# Varying a minibinder against the Clp R domain

The target was the Clp R domain of the ATP-dependent Clp protease ATP-binding subunit ClpA homolog from Pyropia yezoensis.

Target sequence: FERFTEKAIKVIMLAQEEARRLGHNFVGTEQILLGLVGEGTGIAAQVLKSMNVNLKDARVEVEKIIGRGSGFVAVEIPFTPRAKRVLELSLEEARQLGHNYIGTEHLLMGLVREGEGVAARVLENLAVDVSSIRAEVIQMLGE

Starting binder sequence: LLRRFRRELRRVRRLKRAGMPPRAFKRVAKQVYIDMLLGVMDVDDEIARTRSGRKKRRMLRELRKLWRVTRKVYKIVRQ

The predicted pose of the binder on its target:
């Protein structure tokens, strides 16, 4: 089984923190996106930064779409079905590239490939050229 | 599964008390965390396939216990 890199694990941890910040009892695709931006140093963060995505703007767009939750958040913060699908697609992306690890770049490609959740709406609202993300990731990996 | 999670939490705590170098400790603790999270997702998927009733309610109680252990490791990783 492929291992998540330390930066990819940080993305997942930040996604849970973002859900708690807004008072939601779920980790959706939008929280994974916020984690990717917030991690700040990996390939995914570099790609998103090159496309003018910053954490402040992404947080504003997420809150506009899903609002704030009720304020009380349980200890358990489950992933939505779409967010689980993103993780599955990330593994598939790593395997297709012949990588024995799952990095932030694979999480980003899985997120883009899922394509229908709140994260996709956030990227659209921020005018991100989503169709170019995969090519940018591949270029940064050194073709 | 809960028994394995509790054993892994004790192992992480033991390594910390033993003074494992911080970078090596964080690497181990992070791997324990992600393994637990994947296990939680598998149980969650099984619950979704289980009909309403006493069995499903028992599985939901078990899932809460698994999450509680997982969060304890998460807090350690964040320190």
């Amino acid at each position: 089984f492929e291992r998540f890199t330390e930066k990819a694990i940080k993305v997942i941890m930040l996604a849970q923190e973002e859900a708690r910040r807004l008072g939601h009892n779920f980790v959706g695709t939008e929280q994974i996106l916020l984690g990717l931006v917030g991690e700040g140093t990996g390939i995914a963060a570099q790609v998103l930064k090159s496309m003018n995505v910053n954490l402040k703007d992404a947080r504003v767009e997420v809150e506009k779409i899903i609002g704030r939750g009720s304020g009380f958040v349980a200890v358990e913060i489950p992933f939505t079905p779409r967010a689980k699908r993103v993780l599955e697609l990330s593994l598939e992306e790593a395997r297709q590239l012949g990588h024995n690890y799952i990095g932030t770049e694979h999480l980003l490609m899985g997120l883009v490939r899922e394509g229908e959740g709140v994260a996709a709406r956030v990227l659209e609202n921020l005018a991100v050229d989503v169709s170019s993300i995969r090519a940018e990731v591949i270029q940064m990996l050194g073709e | 599964l809960l028994r394995r999670f509790r054993r892994e939490l004790r192992r992480v705590r033991r390594l910390k008390r033993a003074g494992m170098p911080p970078r090596a400790f964080k690497r181990v603790a992070k791997q324990v965390y992600i393994d637990m999270l994947l296990g939680v997702m598998d149980v969650d998927d099984e619950i979704a396939r289980t009909r309403s009733g006493r069995k499903k309610r028992r599985m939901l109680r078990e899932l809460r216990k698994l999450w509680r252990v997982t969060r304890k490791v998460y807090k350690i990783v964040r320190q």

All structures and binding outcomes here are predictions from a modeled interface, not measurements.

## Candidate 1

Binder glutamine 31, which hydrogen-bonded from helix 2 to the backbone of target Phe4, was mutated to tryptophan. This was predicted to destabilize the complex severely. No reliable binding arrangement emerged, perhaps because the bulky ring could not fit beside the target backbone.

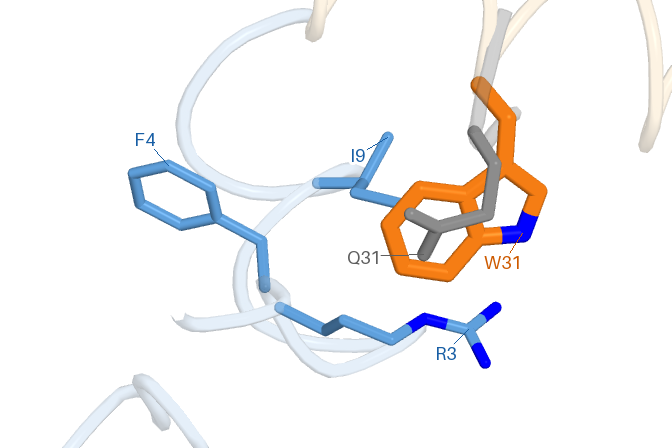
Glutamine 31 to tryptophan, with the old side chain gray, the new one orange, and target Arg3, Phe4 and Ile9 blue. The close-ups each come from a single predicted structure, whose polar contacts are dashed; the description keeps to bonds found in a majority of the models.

## Candidate 2

Lysine 30 to methionine replaced a helix 2 residue resting against target Ile9. The mutation was predicted to destabilize the complex and was dropped. The binder's placement became uncertain, leaving the cause unclear.

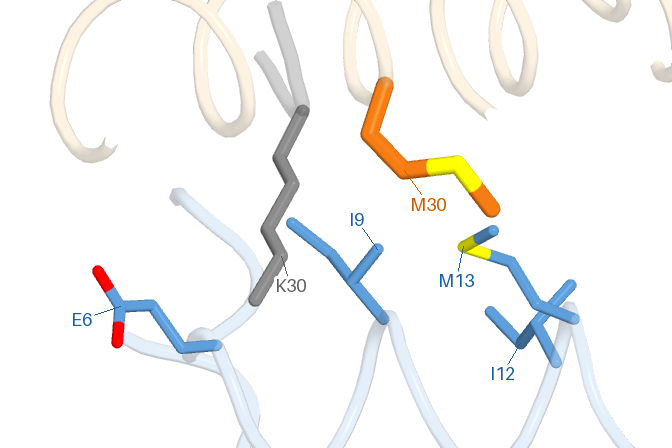
Lysine 30 to methionine, with target Glu6, Ile9, Ile12 and Met13.

## Candidate 3

On binder helix 3, arginine 78 to lysine altered a side chain that touched target Glu17 and formed a salt bridge with it. Predicted stability hardly moved, so the start remained the running best. Lysine kept the bridge, suggesting that either positive residue could serve.

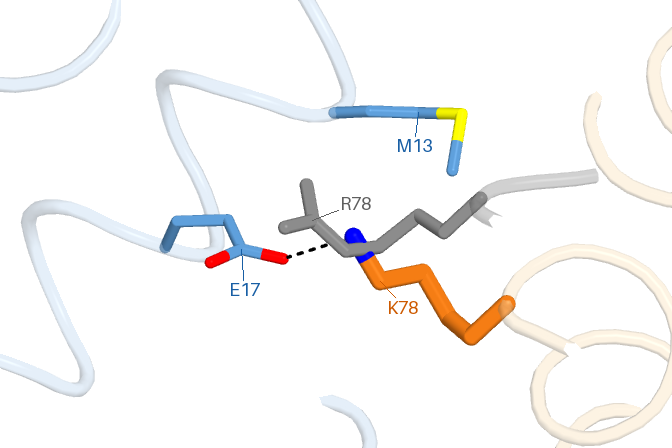
Arginine 78 to lysine, with target Met13 and Glu17.

## Candidate 4

Binder isoleucine 34, nestled against target Phe4, Ile9 and Ile12, became tyrosine. A large destabilization was predicted, with no dependable bound structure. This hydrophobic patch probably could not accommodate a rigid ring with a polar tip.

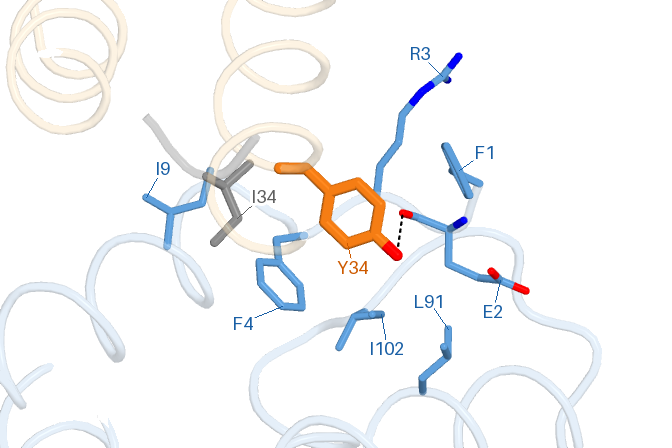
Isoleucine 34 to tyrosine, with target residues including Phe4, Ile9 and Leu91.

## Candidate 5

This candidate combined aspartate 45 to glutamate, arginine 64 to tyrosine and tyrosine 74 to leucine. Binder Asp45 had paired with target Lys84, and Arg64 had grazed target Glu76. Binder Tyr74 had lain against target Met13 while hydrogen-bonding to Glu17 and Arg20.

Together, the mutations were predicted to destabilize the complex greatly. No trustworthy contacts emerged, and the blame could not be apportioned.

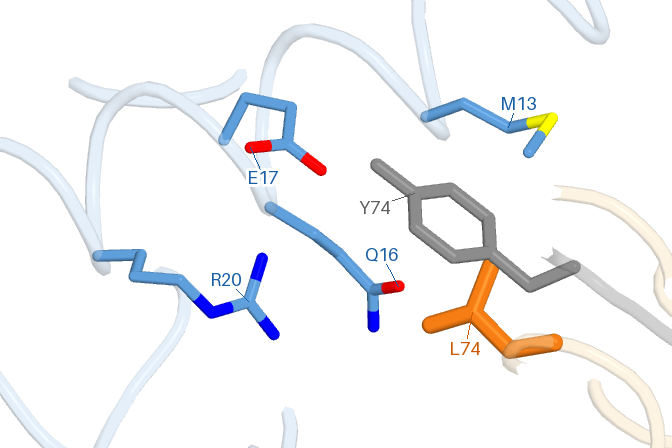
Tyrosine 74 to leucine, with target Met13, Gln16, Glu17 and Arg20.

## Candidate 6

Isoleucine 34 to methionine revisited the helix 2 position facing target Phe4, Ile9 and Ile12. It was predicted to stabilize the complex strongly, and this candidate became the running best.

Methionine touched the same residues, while binder Gln31 gained contact with target Arg3. An unbranched, flexible chain plausibly fitted the patch better than branched isoleucine or bulky tyrosine.

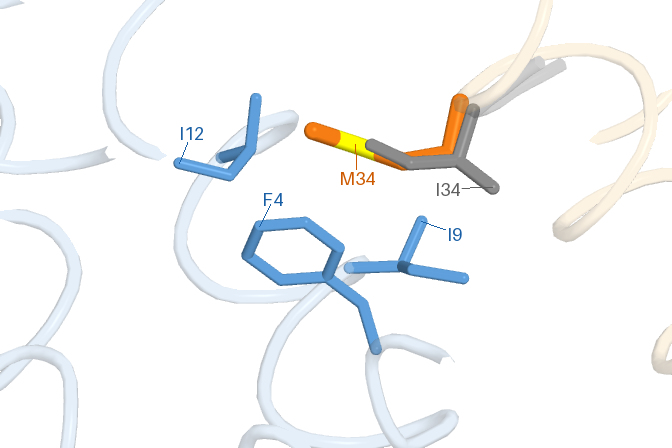
Isoleucine 34 to methionine, with target Phe4, Ile9 and Ile12.

## Candidate 7

Binder arginine 64, on helix 3 and just within reach of target Glu76, was changed to histidine. The complex was predicted to be about as stable, so arginine stayed. Histidine hydrogen-bonded to target Glu76, as did binder Gln31 to target Arg3, but such bonds may merely have replaced bonds to water.

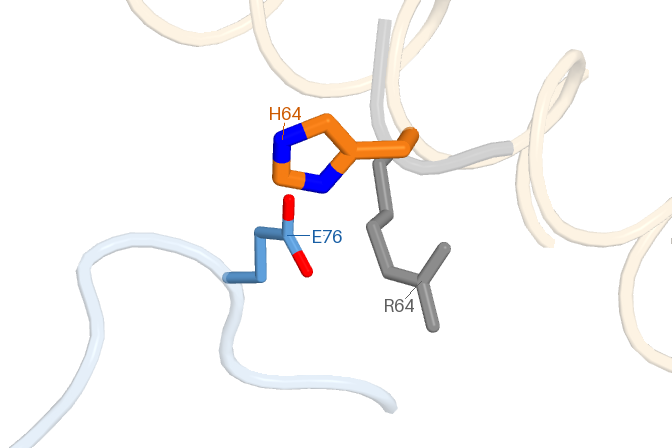
Arginine 64 to histidine, with target Glu76.

## Candidate 8

Valine 40 to threonine affected a helix 2 residue with no lasting target contact. Predicted stability was essentially unchanged, and valine was retained. Threonine did not engage the target either, which probably explained the result.

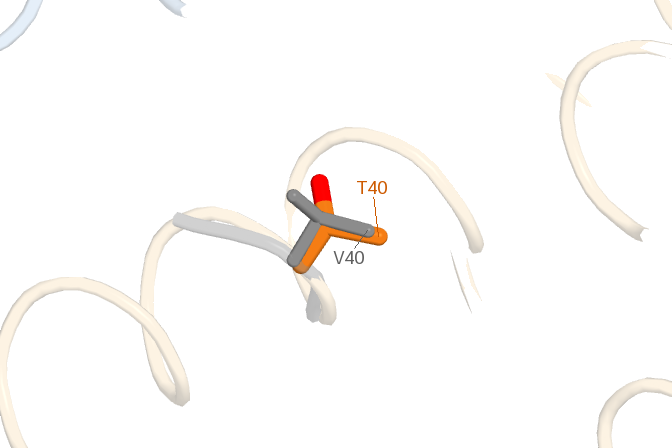
Valine 40 to threonine, with no target residue near enough to draw.

## Candidate 9

Tyrosine 74 to phenylalanine removed the hydroxyl from a helix 3 residue that, in the running best, touched target Met13 and hydrogen-bonded to Glu17. Predicted to stabilize the complex, the mutation was carried forward.

The new ring lay against target Met13, Gln16 and Glu17, and binder Gln31 gained a hydrogen bond to target Arg3. Packing along the carbon portions of these side chains apparently mattered more than the hydroxyl.

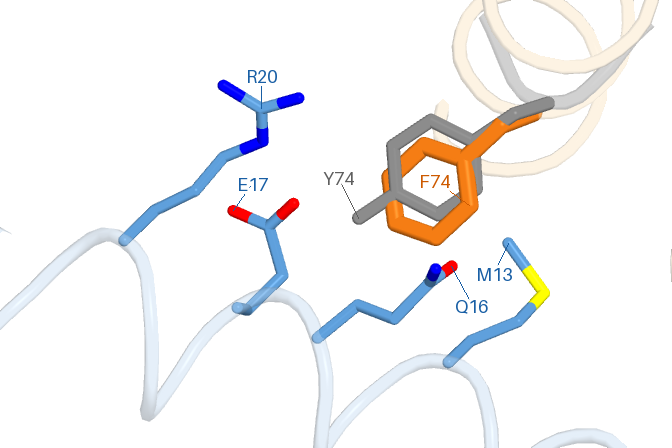
Tyrosine 74 to phenylalanine, with target Met13, Gln16, Glu17 and Arg20.

## Candidate 10

Lysine 30 to aspartate came with phenylalanine 74 to tryptophan and valine 77 to methionine. Binder Lys30 had touched target Ile9 and formed a salt bridge with Glu6. Binder Phe74 and Val77 had shared target Met13, with the ring also reaching Gln16 and Glu17.

The set was predicted to destabilize the complex sharply and gave no credible placement. Aspartate may have repelled target Glu6, and the larger residues may have crowded Met13, but neither effect was isolated.

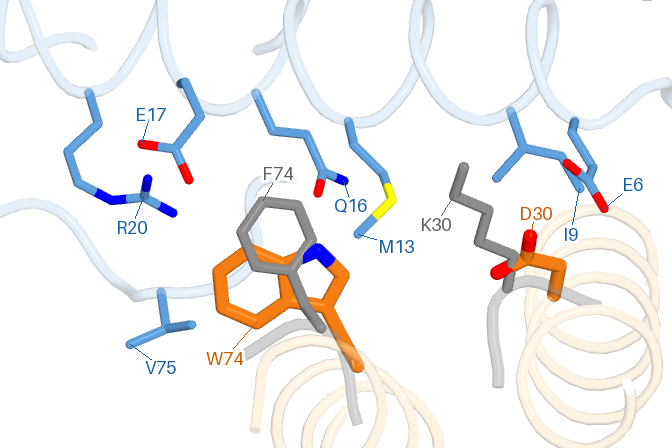
Phenylalanine 74 to tryptophan and lysine 30 to aspartate, with target residues including Glu6, Ile9 and Met13.

## Candidate 11

Next came glutamine 31 to arginine, methionine 41 to isoleucine and arginine 68 to asparagine. Binder Gln31 had hydrogen-bonded to target Arg3 and the Phe4 backbone. Binder Met41 had touched target Phe79, Lys84 and Leu87, while binder Arg68 had brushed target Val75.

The prediction was a much less stable complex. Binder Arg31 kept the backbone bond and paired with target Glu6, but sat near positively charged Arg3. Binder Ile41 touched target Leu87 and Glu88, and Asn68 found no steady partner. The whole binder shifted, its Lys30 losing the bridge to target Glu6. Repulsion and altered packing may both have contributed.

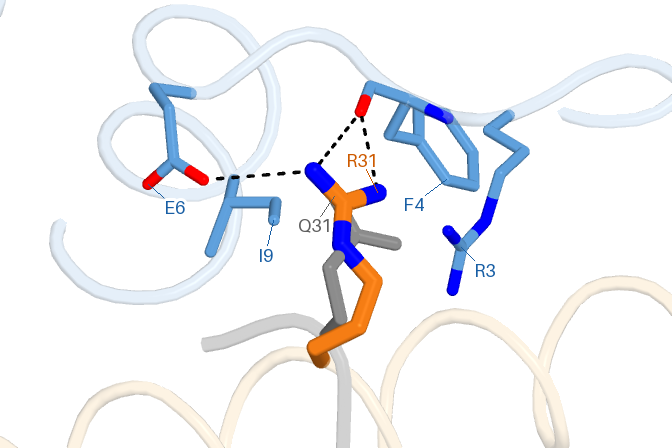
Glutamine 31 to arginine, with target Arg3, Phe4, Glu6 and Ile9.

## Candidate 12

Arginine 71 to tryptophan replaced a helix 3 residue that paired with target Glu17 and lay against Val75 and like-charged Arg20. Predicted stability held level, and the running best stood. Tryptophan still touched target Arg20 and Val75, so relief from repulsion may have offset the lost salt bridge.

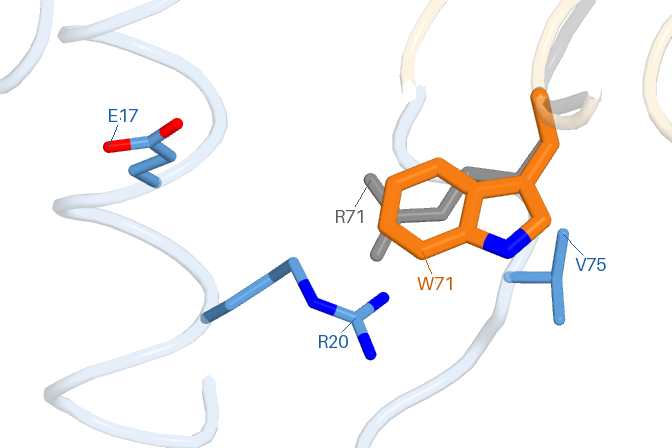
Arginine 71 to tryptophan, with target Glu17, Arg20 and Val75.

## Candidate 13

Arginine 78 to lysine was retried on the current running best, where the arginine still paired with target Glu17. Again no appreciable change in stability was predicted, and arginine stayed. Lysine rested against that glutamate and preserved the bridge, consistent with charge mattering more than shape.

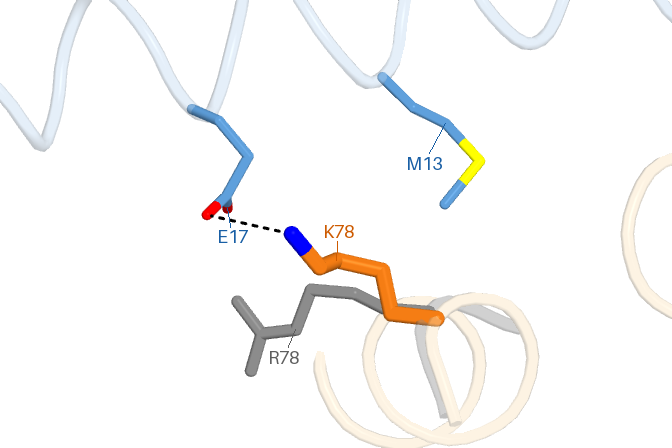
Arginine 78 to lysine, with target Met13 and Glu17.

## Candidate 14

Binder arginine 27, which leaned from helix 2 against target Glu6 in a salt bridge, became valine. This was predicted to destabilize the complex. Valine still touched the glutamate but could not pair with its charge, the likely cost. Binder Phe74 also lost contact with target Gln16.

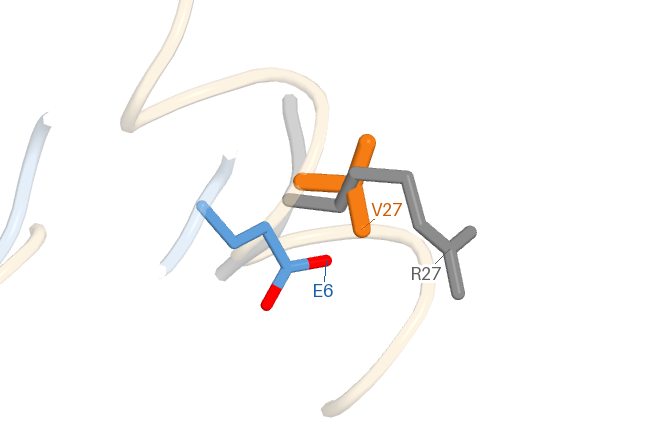
Arginine 27 to valine, with target Glu6.

## Candidate 15

This candidate joined lysine 30 to methionine, tryptophan 67 to arginine and arginine 71 to tryptophan. Binder Lys30 had engaged target Glu6 and Ile9, Trp67 had covered the target loop at Glu76, Ile77 and Pro78, and Arg71 had met target Glu17, Arg20 and Val75.

The combination was predicted to stabilize the complex and became the running best. Binder Met30 touched target Glu6, Ile9 and Lys10, and Trp71 lay against target Arg20 and Val75. Binder Arg67 contacted target Val75, Glu76 and Pro78, with a backbone-to-backbone hydrogen bond to Glu76. Binder Leu37 and Tyr33 also reached that glutamate, the tyrosine bonding to it instead of target Gln16, while binder Gln31 lost its hydrogen bonds to the target.

Closer engagement of the loop may explain the gain, but no single mutation can take the credit. Alone, Trp71 had been predicted neutral and Met30 destabilizing in the starting design, while Arg67 was never tried separately.

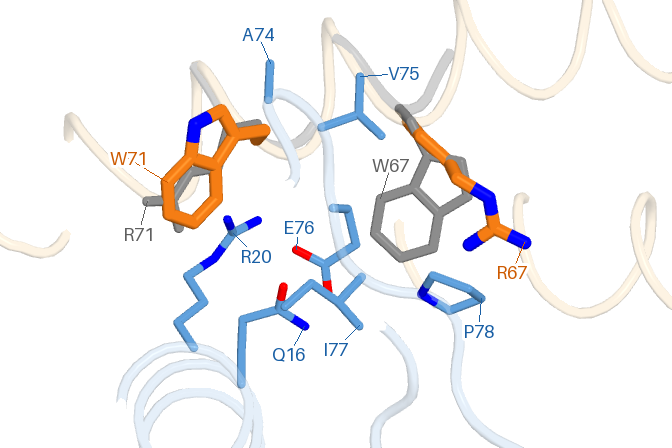
Tryptophan 67 to arginine and arginine 71 to tryptophan, with target residues including Arg20, Val75, Glu76 and Pro78.

## Candidate 16

Binder glutamine 31, by now only skimming target Arg3, Phe4 and Ile9, was mutated to valine. The predicted effect on stability was negligible, and glutamine remained. Valine grazed target Ile9; with the hydrogen bonds already gone, there was probably little to lose.

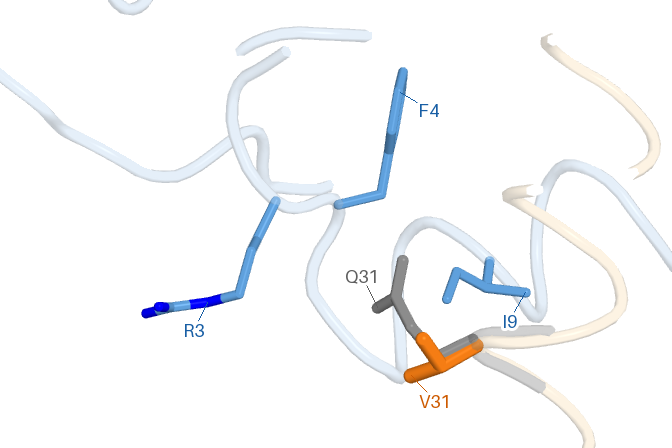
Glutamine 31 to valine, with target Arg3, Phe4 and Ile9.

## Candidate 17

Methionine 30 to histidine accompanied tryptophan 71 to aspartate and arginine 78 to tyrosine. Binder Met30 had touched target Glu6, Ile9 and Lys10, Trp71 had covered target Arg20 and Val75, and Arg78 had paired with target Glu17.

These mutations were predicted to destabilize the complex heavily. Binder His30 touched only target Ile9, Tyr78 met target Met13, Leu14 and Glu17 without a salt bridge, and Met34 lost target Ile12. Binder Asp71 and Arg67 formed bridges to target Arg20 and Glu76, respectively, apparently too little to compensate.

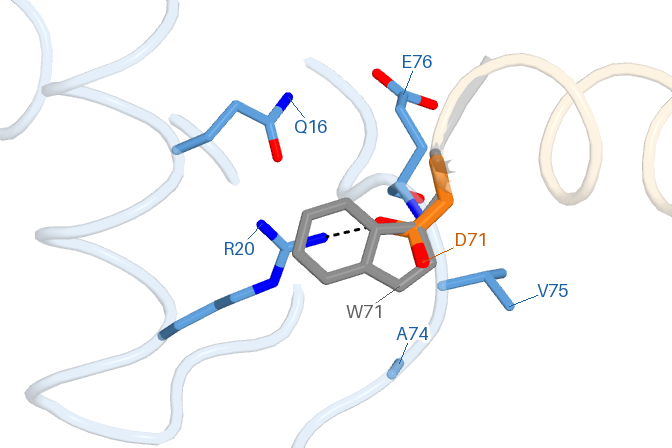
Tryptophan 71 to aspartate, with target residues including Arg20, Val75 and Glu76.

## What the predictions favor

Candidate 15 was the overall best, predicted to form a far more stable complex than the start. It carried the new residues Met30, Met34, Arg67, Trp71 and Phe74.

Final binder sequence: LLRRFRRELRRVRRLKRAGMPPRAFKRVAMQVYMDMLLGVMDVDDEIARTRSGRKKRRMLRELRKLRRVTWKVFKIVRQ

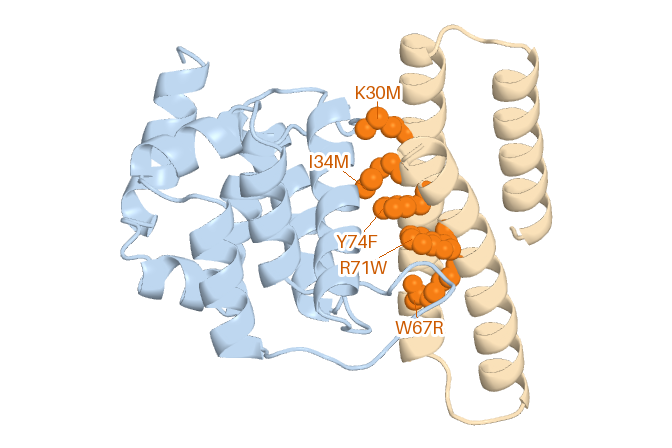
The final complex, with the target pale blue, the binder pale orange and side chains differing from the start as orange spheres.

The predictions favor a hydrophobic center: flexible methionine at binder position 34 against target Phe4, Ile9 and Ile12, and phenylalanine at 74 against target Met13. Around it, they favor positive residues at binder positions 27 and 78, facing target Glu6 and Glu17. Binder Met30, Arg67 and Trp71 are supported as a set. The best model also retained binder Leu37 and Met41 against target Phe79, and binder Asp44 and Asp45 beside target Lys84, though none was varied alone.

The predictions argue against tyrosine at binder position 34, tryptophan at 31 and loss of the charge at 27. They also suggest that added hydrogen bonds or salt bridges are no substitute for a close nonpolar fit.